The target is a mobile element protein from Candidatus Enterovibrio escacola, or possibly one domain of it: MTNILNWPDYNVSQVHESEYDYQVYAELKCPPSFCIHCYTSDLVGFGKRTEILMDIPMHGKRVGIHLNRKRFKCQSCNKTFYELVSRKDEKRRMTKRLIEYIERES

The starting antibody Fv, numbered sequentially along each chain, is: VH: QVQLVETGGGLVQPGGSLRLSCEASEISFSDYPMTWVRQAPGKGLEWVSLINFLLKSELSDSLKGRFTVSRDNSKNTMNLEMNSLRAGDTAVYYCARLPPGEELKIDVWGQGTTVTVSS VL: AIQLTQSPSSLSASVGDRVTITCQATHDTGLGANWYQQKPGKAPKLLIYDSSTLHTGVPSRFSGSGFGTTFTFTISSLQPEDIATYFCHQIYSPEQIFGPGTKVEIK

Predicted starting complex, target first:
């Protein structure tokens, strides 16, 4: 399933193709298991969130990525956080490669 | 003003011991993870240890059993106890601060203290 | 565990040249990369964090980009004071993972 995204460190669980788009469902294989605040490994799952990102079109169709981001709670410092996604622009709900593609075409 | 100052470096024979200290001034210390990073002459940066504000600490695997890290938040200090020193431990030792949160960076470095291990 | 590589290991360029350094991680953990400048005999100094965010007080000729496993660092117009070794960095707790460095010199 990694061939449509070329994201080898993400699991793609589903790909739905329609006449106009691909909808891709993915999550990170092996996220870091440390608290970003206090740097301990004392984490528990604390929910998750699905985010929809736009990506570079493929075969003339739009690509939407349904990214499953895990949330963690640190049992040492009691803060929560979502796993980080360096491939995502936090402001525009787009992958960074889509933003680079748009900027190159302007 | 210097924000992080390392002291305690010097010349030591193989098998010897040294205690390095890092003192923070004019910056926040007690809410921050702190780290030691070393650099052998002509080489890159190598992580040594980390100690967080909850006093939980970790050492690089190759240094466990020989080095110990500790901190005293009331004095704004962090220490590195180095035992059974070897020629391969010769380096400049930097203390450094990591702000908590998503930035995941080292924002302040000391100027370093030099440890030389030779017979 | 994550390892970082850098290319090139060294380069020489003229004042005013555009310089690009690449950092490669062995796998994507969702993290960005940071870039540090180290002048001879000095401590490292943070230039860029989270792949592309310029640290306060850093000249705008420095920039960074990248995501996933590939990150780039660019000096748009090399200046004489930019002679240094540049390191990429990721945190993979408890470890501070550094690339081997890229030495930049003036021709």
């Amino acid at each position: 399933m990694t061939n449509i995204l070329n994201w080898p460190d993400y699991n793609v669980s589903q790909v739905h193709e329609s006449e106009y788009d691909y909808q891709v469902y993915a999550e990170l294989k092996c996220p870091p298991s440390f608290c970003i605040h206090c740097y301990t490994s004392d984490l528990v799952g604390f929910g998750k969130r699905t985010e929809i990102l736009m990506d570079i079109p493929m075969h003339g169709k739009r690509v939407g990525i349904h990214l499953n981001r895990k949330r963690f709670k640190c049992q040492s410092c009691n803060k929560t956080f979502y796993e980080l996604v360096s491939r995502k622009d936090e402001k525009r709900r787009m992958t960074k490669r889509l933003i680079e593609y748009i900027e190159r075409e302007s | 003003q210097v924000q992080l100052v390392e002291t305690g470096g010097g010349l030591v024979q193989p098998g010897g011991s040294l205690r390095l200290s890092c003192e923070a001034s004019e910056i926040s210390f007690s809410d921050y993870p702190m780290t030691w990073v070393r650099q052998a002459p002509g080489k890159g940066l190598e992580w040594v240890s980390l100690i967080n504000f909850l006093l939980k600490s970790e050492l690089s695997d190759s240094l466990k059993g020989r080095f110990t890290v500790s901190r005293d938040n009331s004095k704004n200090t962090m220490n590195l106890e180095m035992n059974s020193l070897r020629a391969g431990d010769t380096a400049v030792y930097y203390c450094a601060r990591l702000p908590p949160g998503e930035e995941l960076k080292i924002d302040v470095w000391g100027q370093g203290t030099t440890v030389t291990v030779s017979s | 565990a994550i390892q970082l590589t850098q290319s090139p290991s060294s380069l020489s360029a003229s004042v005013g040249d555009r310089v690009t350094i690449t950092c490669q991680a062995t796998h994507d953990t969702g993290l960005g990369a940071n870039w540090y400048q180290q002048k001879p005999g000095k401590a490292p100094k943070l230039l860029i964090y989270d792949s592309s965010t310029l640290h306060t007080g850093v000249p705008s000729r420095f920039s960074g980009s990248g995501f996933g496993t590939t990150f780039t660092f660019t000096i748009s117009s090399l200046q004489p004071e930019d002679i240094a070794t540049y390191f990429c960095h990721q945190i993979y707790s408890p470890e501070q993972i550094f690339g081997p460095g890229t030495k930049v010199e003036i021709k």

All structures and binding effects described here are computed, not measured.

What does light-chain G30->Y do in CDR-L1?

It is predicted to strengthen binding, and this mutant becomes the parent for further swaps. The glycine's backbone hydrogen-bonds to that of target V85 and S86, whereas the tyrosine lies against target D9 and C30. Heavy-chain F53 also gains contact with target C77. The ring probably helps by covering surface that glycine cannot reach.

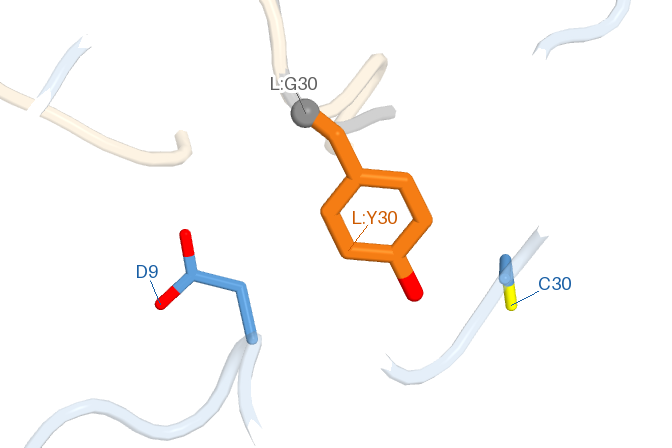
Light-chain G30->Y near target D9 and C30, with the old binder laid onto the new pose (old residue gray, new orange, target blue). These views use one predicted model apiece and draw its polar contacts as dashes; some don't hold up in repeat predictions, and the text doesn't count them.

How does light-chain D28->T, in the same loop, fare?

It scores above the parent and is kept. The aspartate by now only grazes target D9, and threonine makes no lasting contact, but light-chain Y30 gains contact with target L28. The benefit may therefore come indirectly, through how the loop sits.

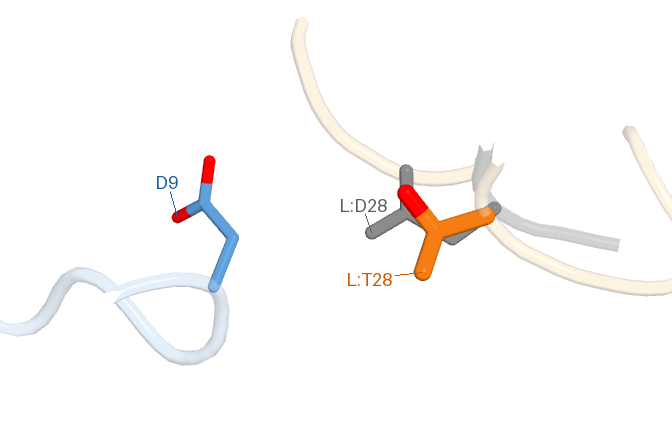
Light-chain D28->T with target D9.

What comes of light-chain P94->V in CDR-L3?

The swap is predicted to be neutral, so the parent stays. Proline has no steady contact, and valine merely brushes target Y39, while light-chain S93 loses its contact with that ring.

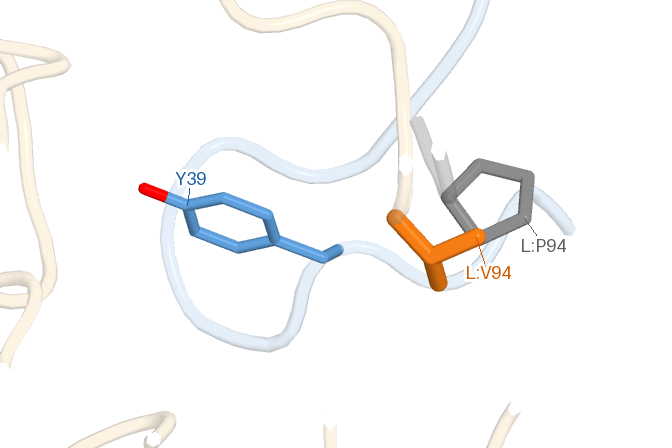
Light-chain P94->V with target Y39.

Does heavy-chain S28->T in CDR-H1 make a difference?

It scores about level with the parent and is set aside. Neither residue engages the target steadily, which likely explains why an extra methyl group matters little.

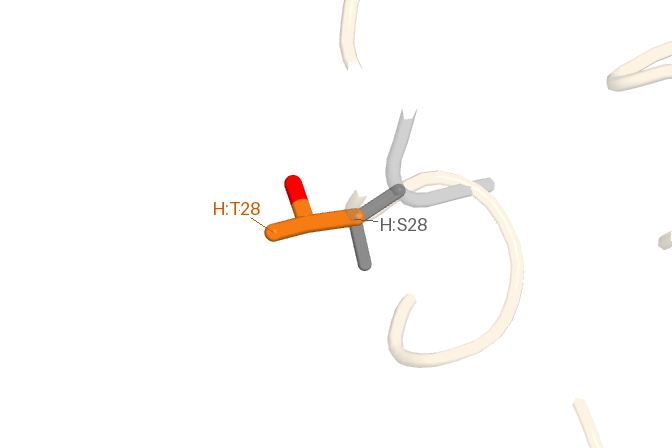
Heavy-chain S28->T, with no target residue close enough to draw.

What happens with heavy-chain N52->R in CDR-H2?

The modelled interface deteriorates sharply, and the swap is dropped. Asparagine rests against target C38 and hydrogen-bonds to its backbone. The mutant cannot be placed reliably, so its contacts are unknown, though arginine may be too long to take over that role.

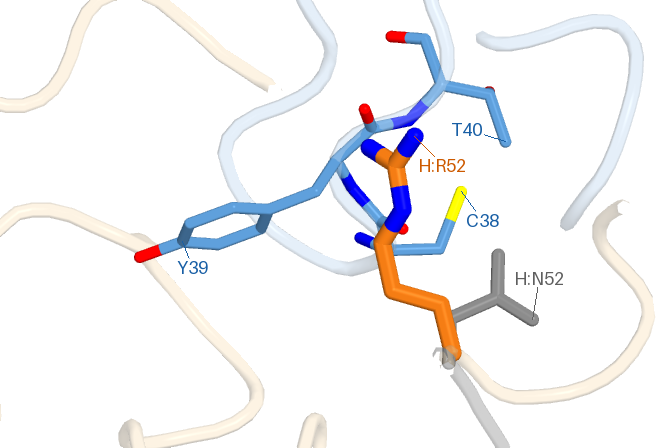
Heavy-chain N52->R laid onto the parent's pose, with target C38, Y39 and T40.

And heavy-chain F53->Q, next along the loop?

Predicted binding is about unchanged, and the parent stands. Phenylalanine lies against target C38 and C77. Glutamine keeps the C38 contact and trades the other for a hydrogen bond to the backbone of target H37, apparently an even exchange.

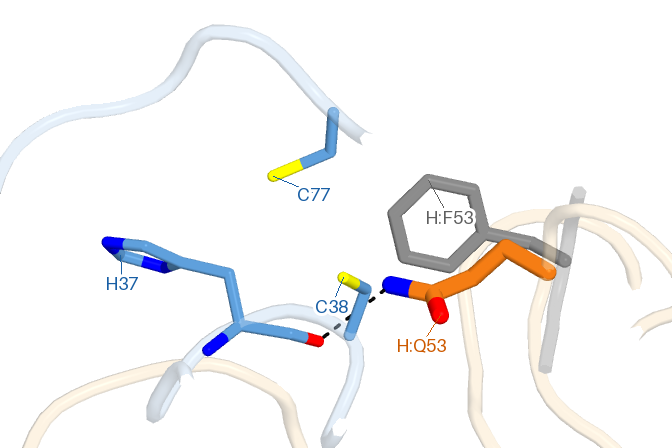
Heavy-chain F53->Q with target H37, C38 and C77.

How does heavy-chain P99->S in CDR-H3 compare?

It is predicted to be neutral and is not kept. Both residues only skim target Y39, suggesting that little depends on this side chain.

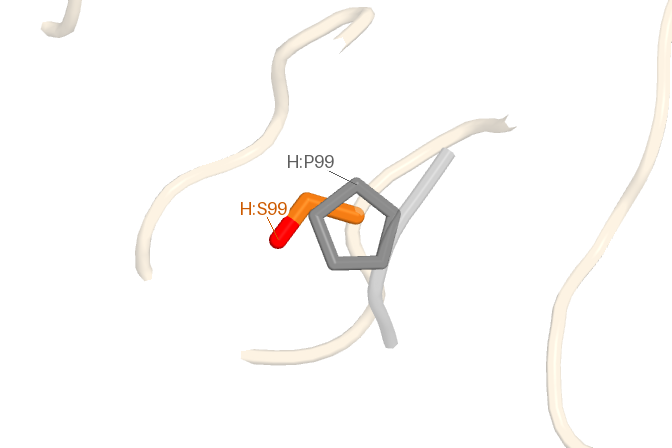
Heavy-chain P99->S, with no target residue close enough to draw.

What follows from combining heavy-chain P33->N (CDR-H1) and P100->H (CDR-H3) with light-chain S51->P (CDR-L2) and Y92->I (CDR-L3)?

The mutant is inferior by the score and is discarded. Both new heavy-chain residues hydrogen-bond to target H37, but the contact of heavy-chain P33 with target Y39 is gone. The swapped light-chain positions make little contact before or after, yet neighboring light-chain D50 loses its hydrogen bond to target S86 and salt bridge to target K96. These losses may outweigh the gains, though no single swap can be blamed.

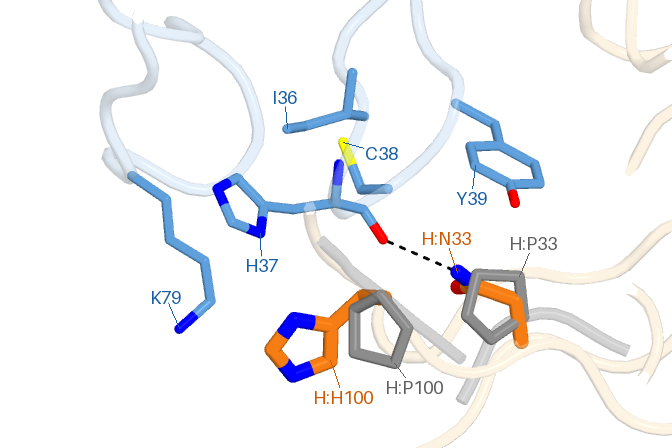
Heavy-chain P100->H and P33->N with target I36, H37, C38, Y39 and K79.

What is the effect of heavy-chain L104->I in CDR-H3?

The mutant roughly ties with the parent, so leucine remains. Isoleucine still meets target I36 and L84, but both it and light-chain I91 lose contact with target F34. The remaining hydrophobic contact seems to suffice.

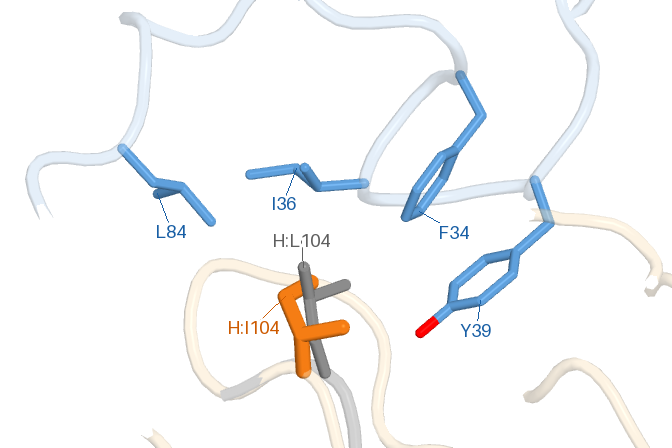
Heavy-chain L104->I with target F34, I36, Y39 and L84.

What if heavy-chain F53->Q joins light-chain S52->T (CDR-L2), I91->P and Y92->E (both CDR-L3)?

The modelled interface improves, making this the new parent. Heavy-chain Q53 again bonds to the backbone of target H37, and light-chain T52 preserves serine's hydrogen bond to target K96. Light-chain P91 gives up isoleucine's packing against target F34 and Y39 and, like light-chain E92, only grazes F34. Light-chain T28 now reaches target P8 and D9, while light-chain Y30 leaves target C30. Since the heavy-chain swap was neutral alone, the gain presumably involves the others, but their shares cannot be separated.

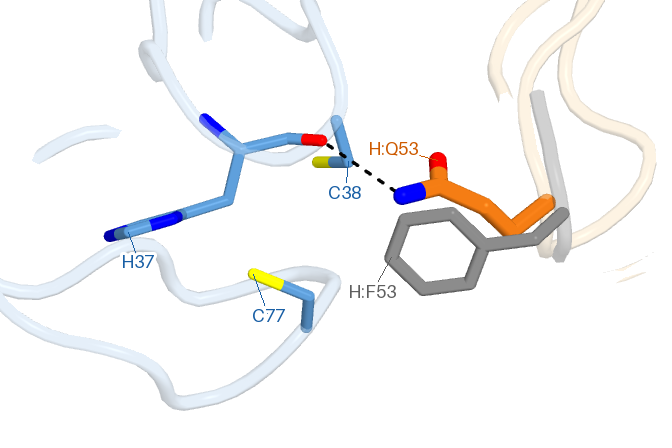
Heavy-chain F53->Q with target H37, C38 and C77.

How do heavy-chain K56->H (CDR-H2) and G101->V (CDR-H3) fare alongside light-chain D50->L and S51->Q (CDR-L2)?

Together they are predicted to weaken binding greatly, and none is kept. Heavy-chain H56 lacks lysine's hydrogen bond to target S76, and heavy-chain V101 lacks glycine's backbone bond to target I36. Light-chain L50 only brushes target S86 and K96, losing aspartate's hydrogen bonds and salt bridge, while light-chain position 51 stays out of contact. The combined loss of polar pairings is the likely cause.

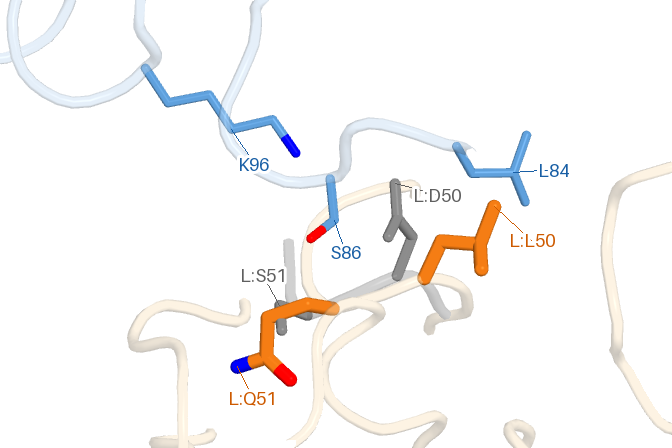
Light-chain D50->L and S51->Q with target L84, S86 and K96.

What does light-chain E92->V do in CDR-L3?

It scores below the parent, so glutamate stays. Both residues graze target F34, and valine also skims target Y39, which hardly explains the result. Light-chain Y30 regains target C30 while light-chain T28 loses target P8 and D9, suggesting an indirect effect.

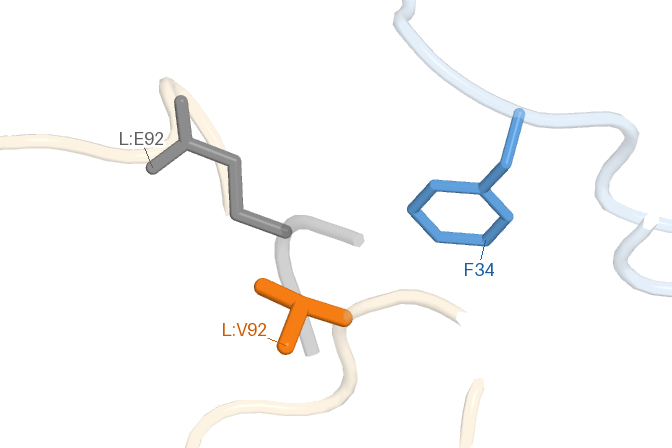
Light-chain E92->V with target F34.

What about heavy-chain G101->P in CDR-H3?

This swap is predicted to be deleterious and is dropped. Proline leans on target H37, but the backbone bond to target I36 disappears, as do the contacts of light-chain T28. Proline's rigid ring and missing amide hydrogen may both hinder backbone pairing.

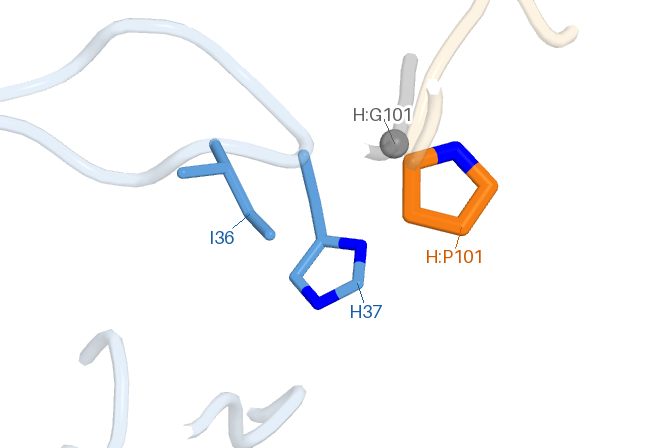
Heavy-chain G101->P with target I36 and H37.

What results from heavy-chain G101->R and E102->D (CDR-H3) with light-chain D50->Y (CDR-L2) and S93->N (CDR-L3)?

The mutant scores far below the parent and is discarded. Heavy-chain D102 still touches target L84, and light-chain N93 settles against target F34. However, heavy-chain R101 loses the backbone bond to target I36, and light-chain Y50 rests on target S86 without aspartate's bonds to it or to target K96. New contacts, including a hydrogen bond from light-chain T53 to target K96, apparently fail to compensate.

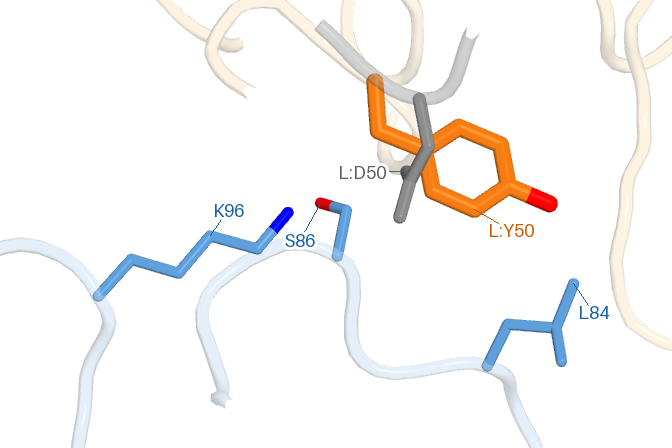
Light-chain D50->Y with target L84, S86 and K96.

How does heavy-chain N52->M in CDR-H2 turn out?

It is far inferior by the score, and asparagine stays. Methionine lies against target C38 and Y39 but loses the hydrogen bond to the C38 backbone. Heavy-chain Q53 also lets go of target H37 and C38, and heavy-chain P33 of target Y39. The compact amide probably both anchors the loop and leaves room for its neighbors.

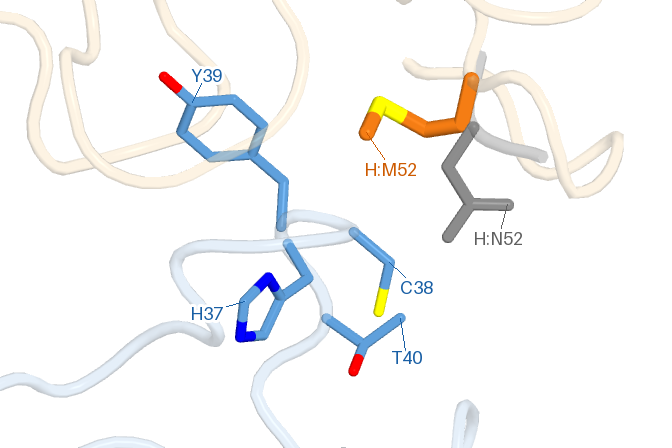
Heavy-chain N52->M with target H37, C38, Y39 and T40.

What happens when heavy-chain N52->S (CDR-H2) and P100->T (CDR-H3) accompany light-chain G32->P (CDR-L1) and P94->S (CDR-L3)?

The modelled interface deteriorates severely, so the parent stands. Heavy-chain T100 keeps contact with target H37, and light-chain S94 gains hydrogen bonding to the backbone of target Y39. But heavy-chain S52, perhaps too short, no longer bonds to target C38, and light-chain positions 32 and 50 lose their hydrogen bonds to target S86. Each swap's share remains unresolved.

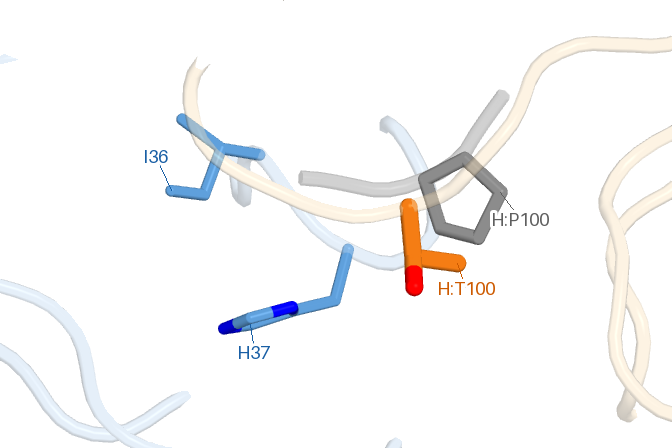
Heavy-chain P100->T with target I36 and H37.

What does light-chain S93->N in CDR-L3 do alone?

It is predicted to be neutral and is not adopted. Serine and asparagine both merely brush target S33 and F34, so little appears to be at stake.

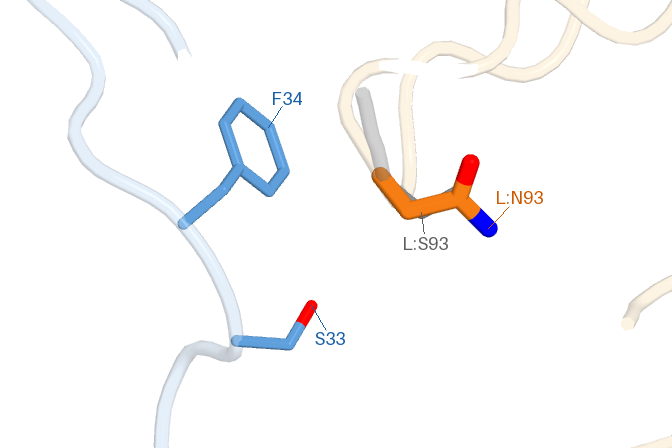
Light-chain S93->N with target S33 and F34.

Which design is best overall?

It carries heavy-chain F53->Q and light-chain D28->T, G30->Y, S52->T, I91->P and Y92->E. It scores far above the start, and its interface is predicted with confidence.

Its sequence is: VH: QVQLVETGGGLVQPGGSLRLSCEASEISFSDYPMTWVRQAPGKGLEWVSLINQLLKSELSDSLKGRFTVSRDNSKNTMNLEMNSLRAGDTAVYYCARLPPGEELKIDVWGQGTTVTVSS VL: AIQLTQSPSSLSASVGDRVTITCQATHTTYLGANWYQQKPGKAPKLLIYDSTTLHTGVPSRFSGSGFGTTFTFTISSLQPEDIATYFCHQPESPEQIFGPGTKVEIK

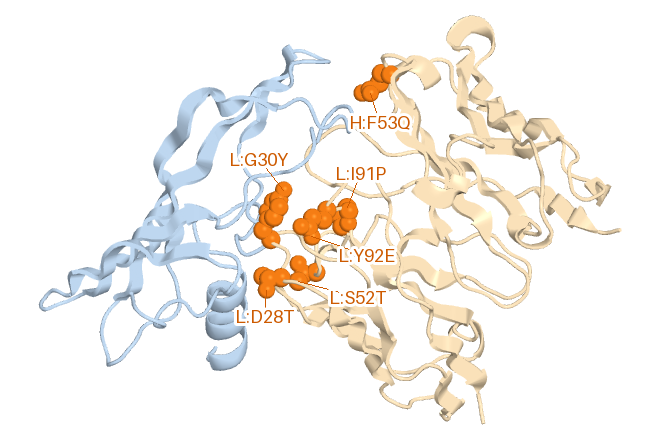
The final complex, with the target pale blue, the binder pale orange and side chains that differ from the start as orange spheres.

What does this target want from a binder?

The predictions favor close-fitting hydrogen bonds to the target's backbone, with asparagine at heavy-chain 52 for target C38 and glycine at heavy-chain 101 for target I36. Nonpolar side chains surround these: heavy-chain P33, L50 and L98 meet target Y39, heavy-chain P100 meets target H37, and heavy-chain L104 covers target F34, I36 and L84.

In the light chain, they favor tyrosine at 30, against target D9, L28 and P32, along with threonine over aspartate at 28 and glutamate over valine at 92. Light-chain G32, D50 and T52 supply polar bonds around target S86 and K96. The acidic light-chain D50 looks important, although it was only replaced alongside other swaps.

Modest changes at heavy-chain 28, 99 and 104 or light-chain 93 and 94 appear tolerated. The predictions argue against replacing heavy-chain N52 or G101, and more broadly against adding bulk at the cost of an anchoring hydrogen bond or salt bridge.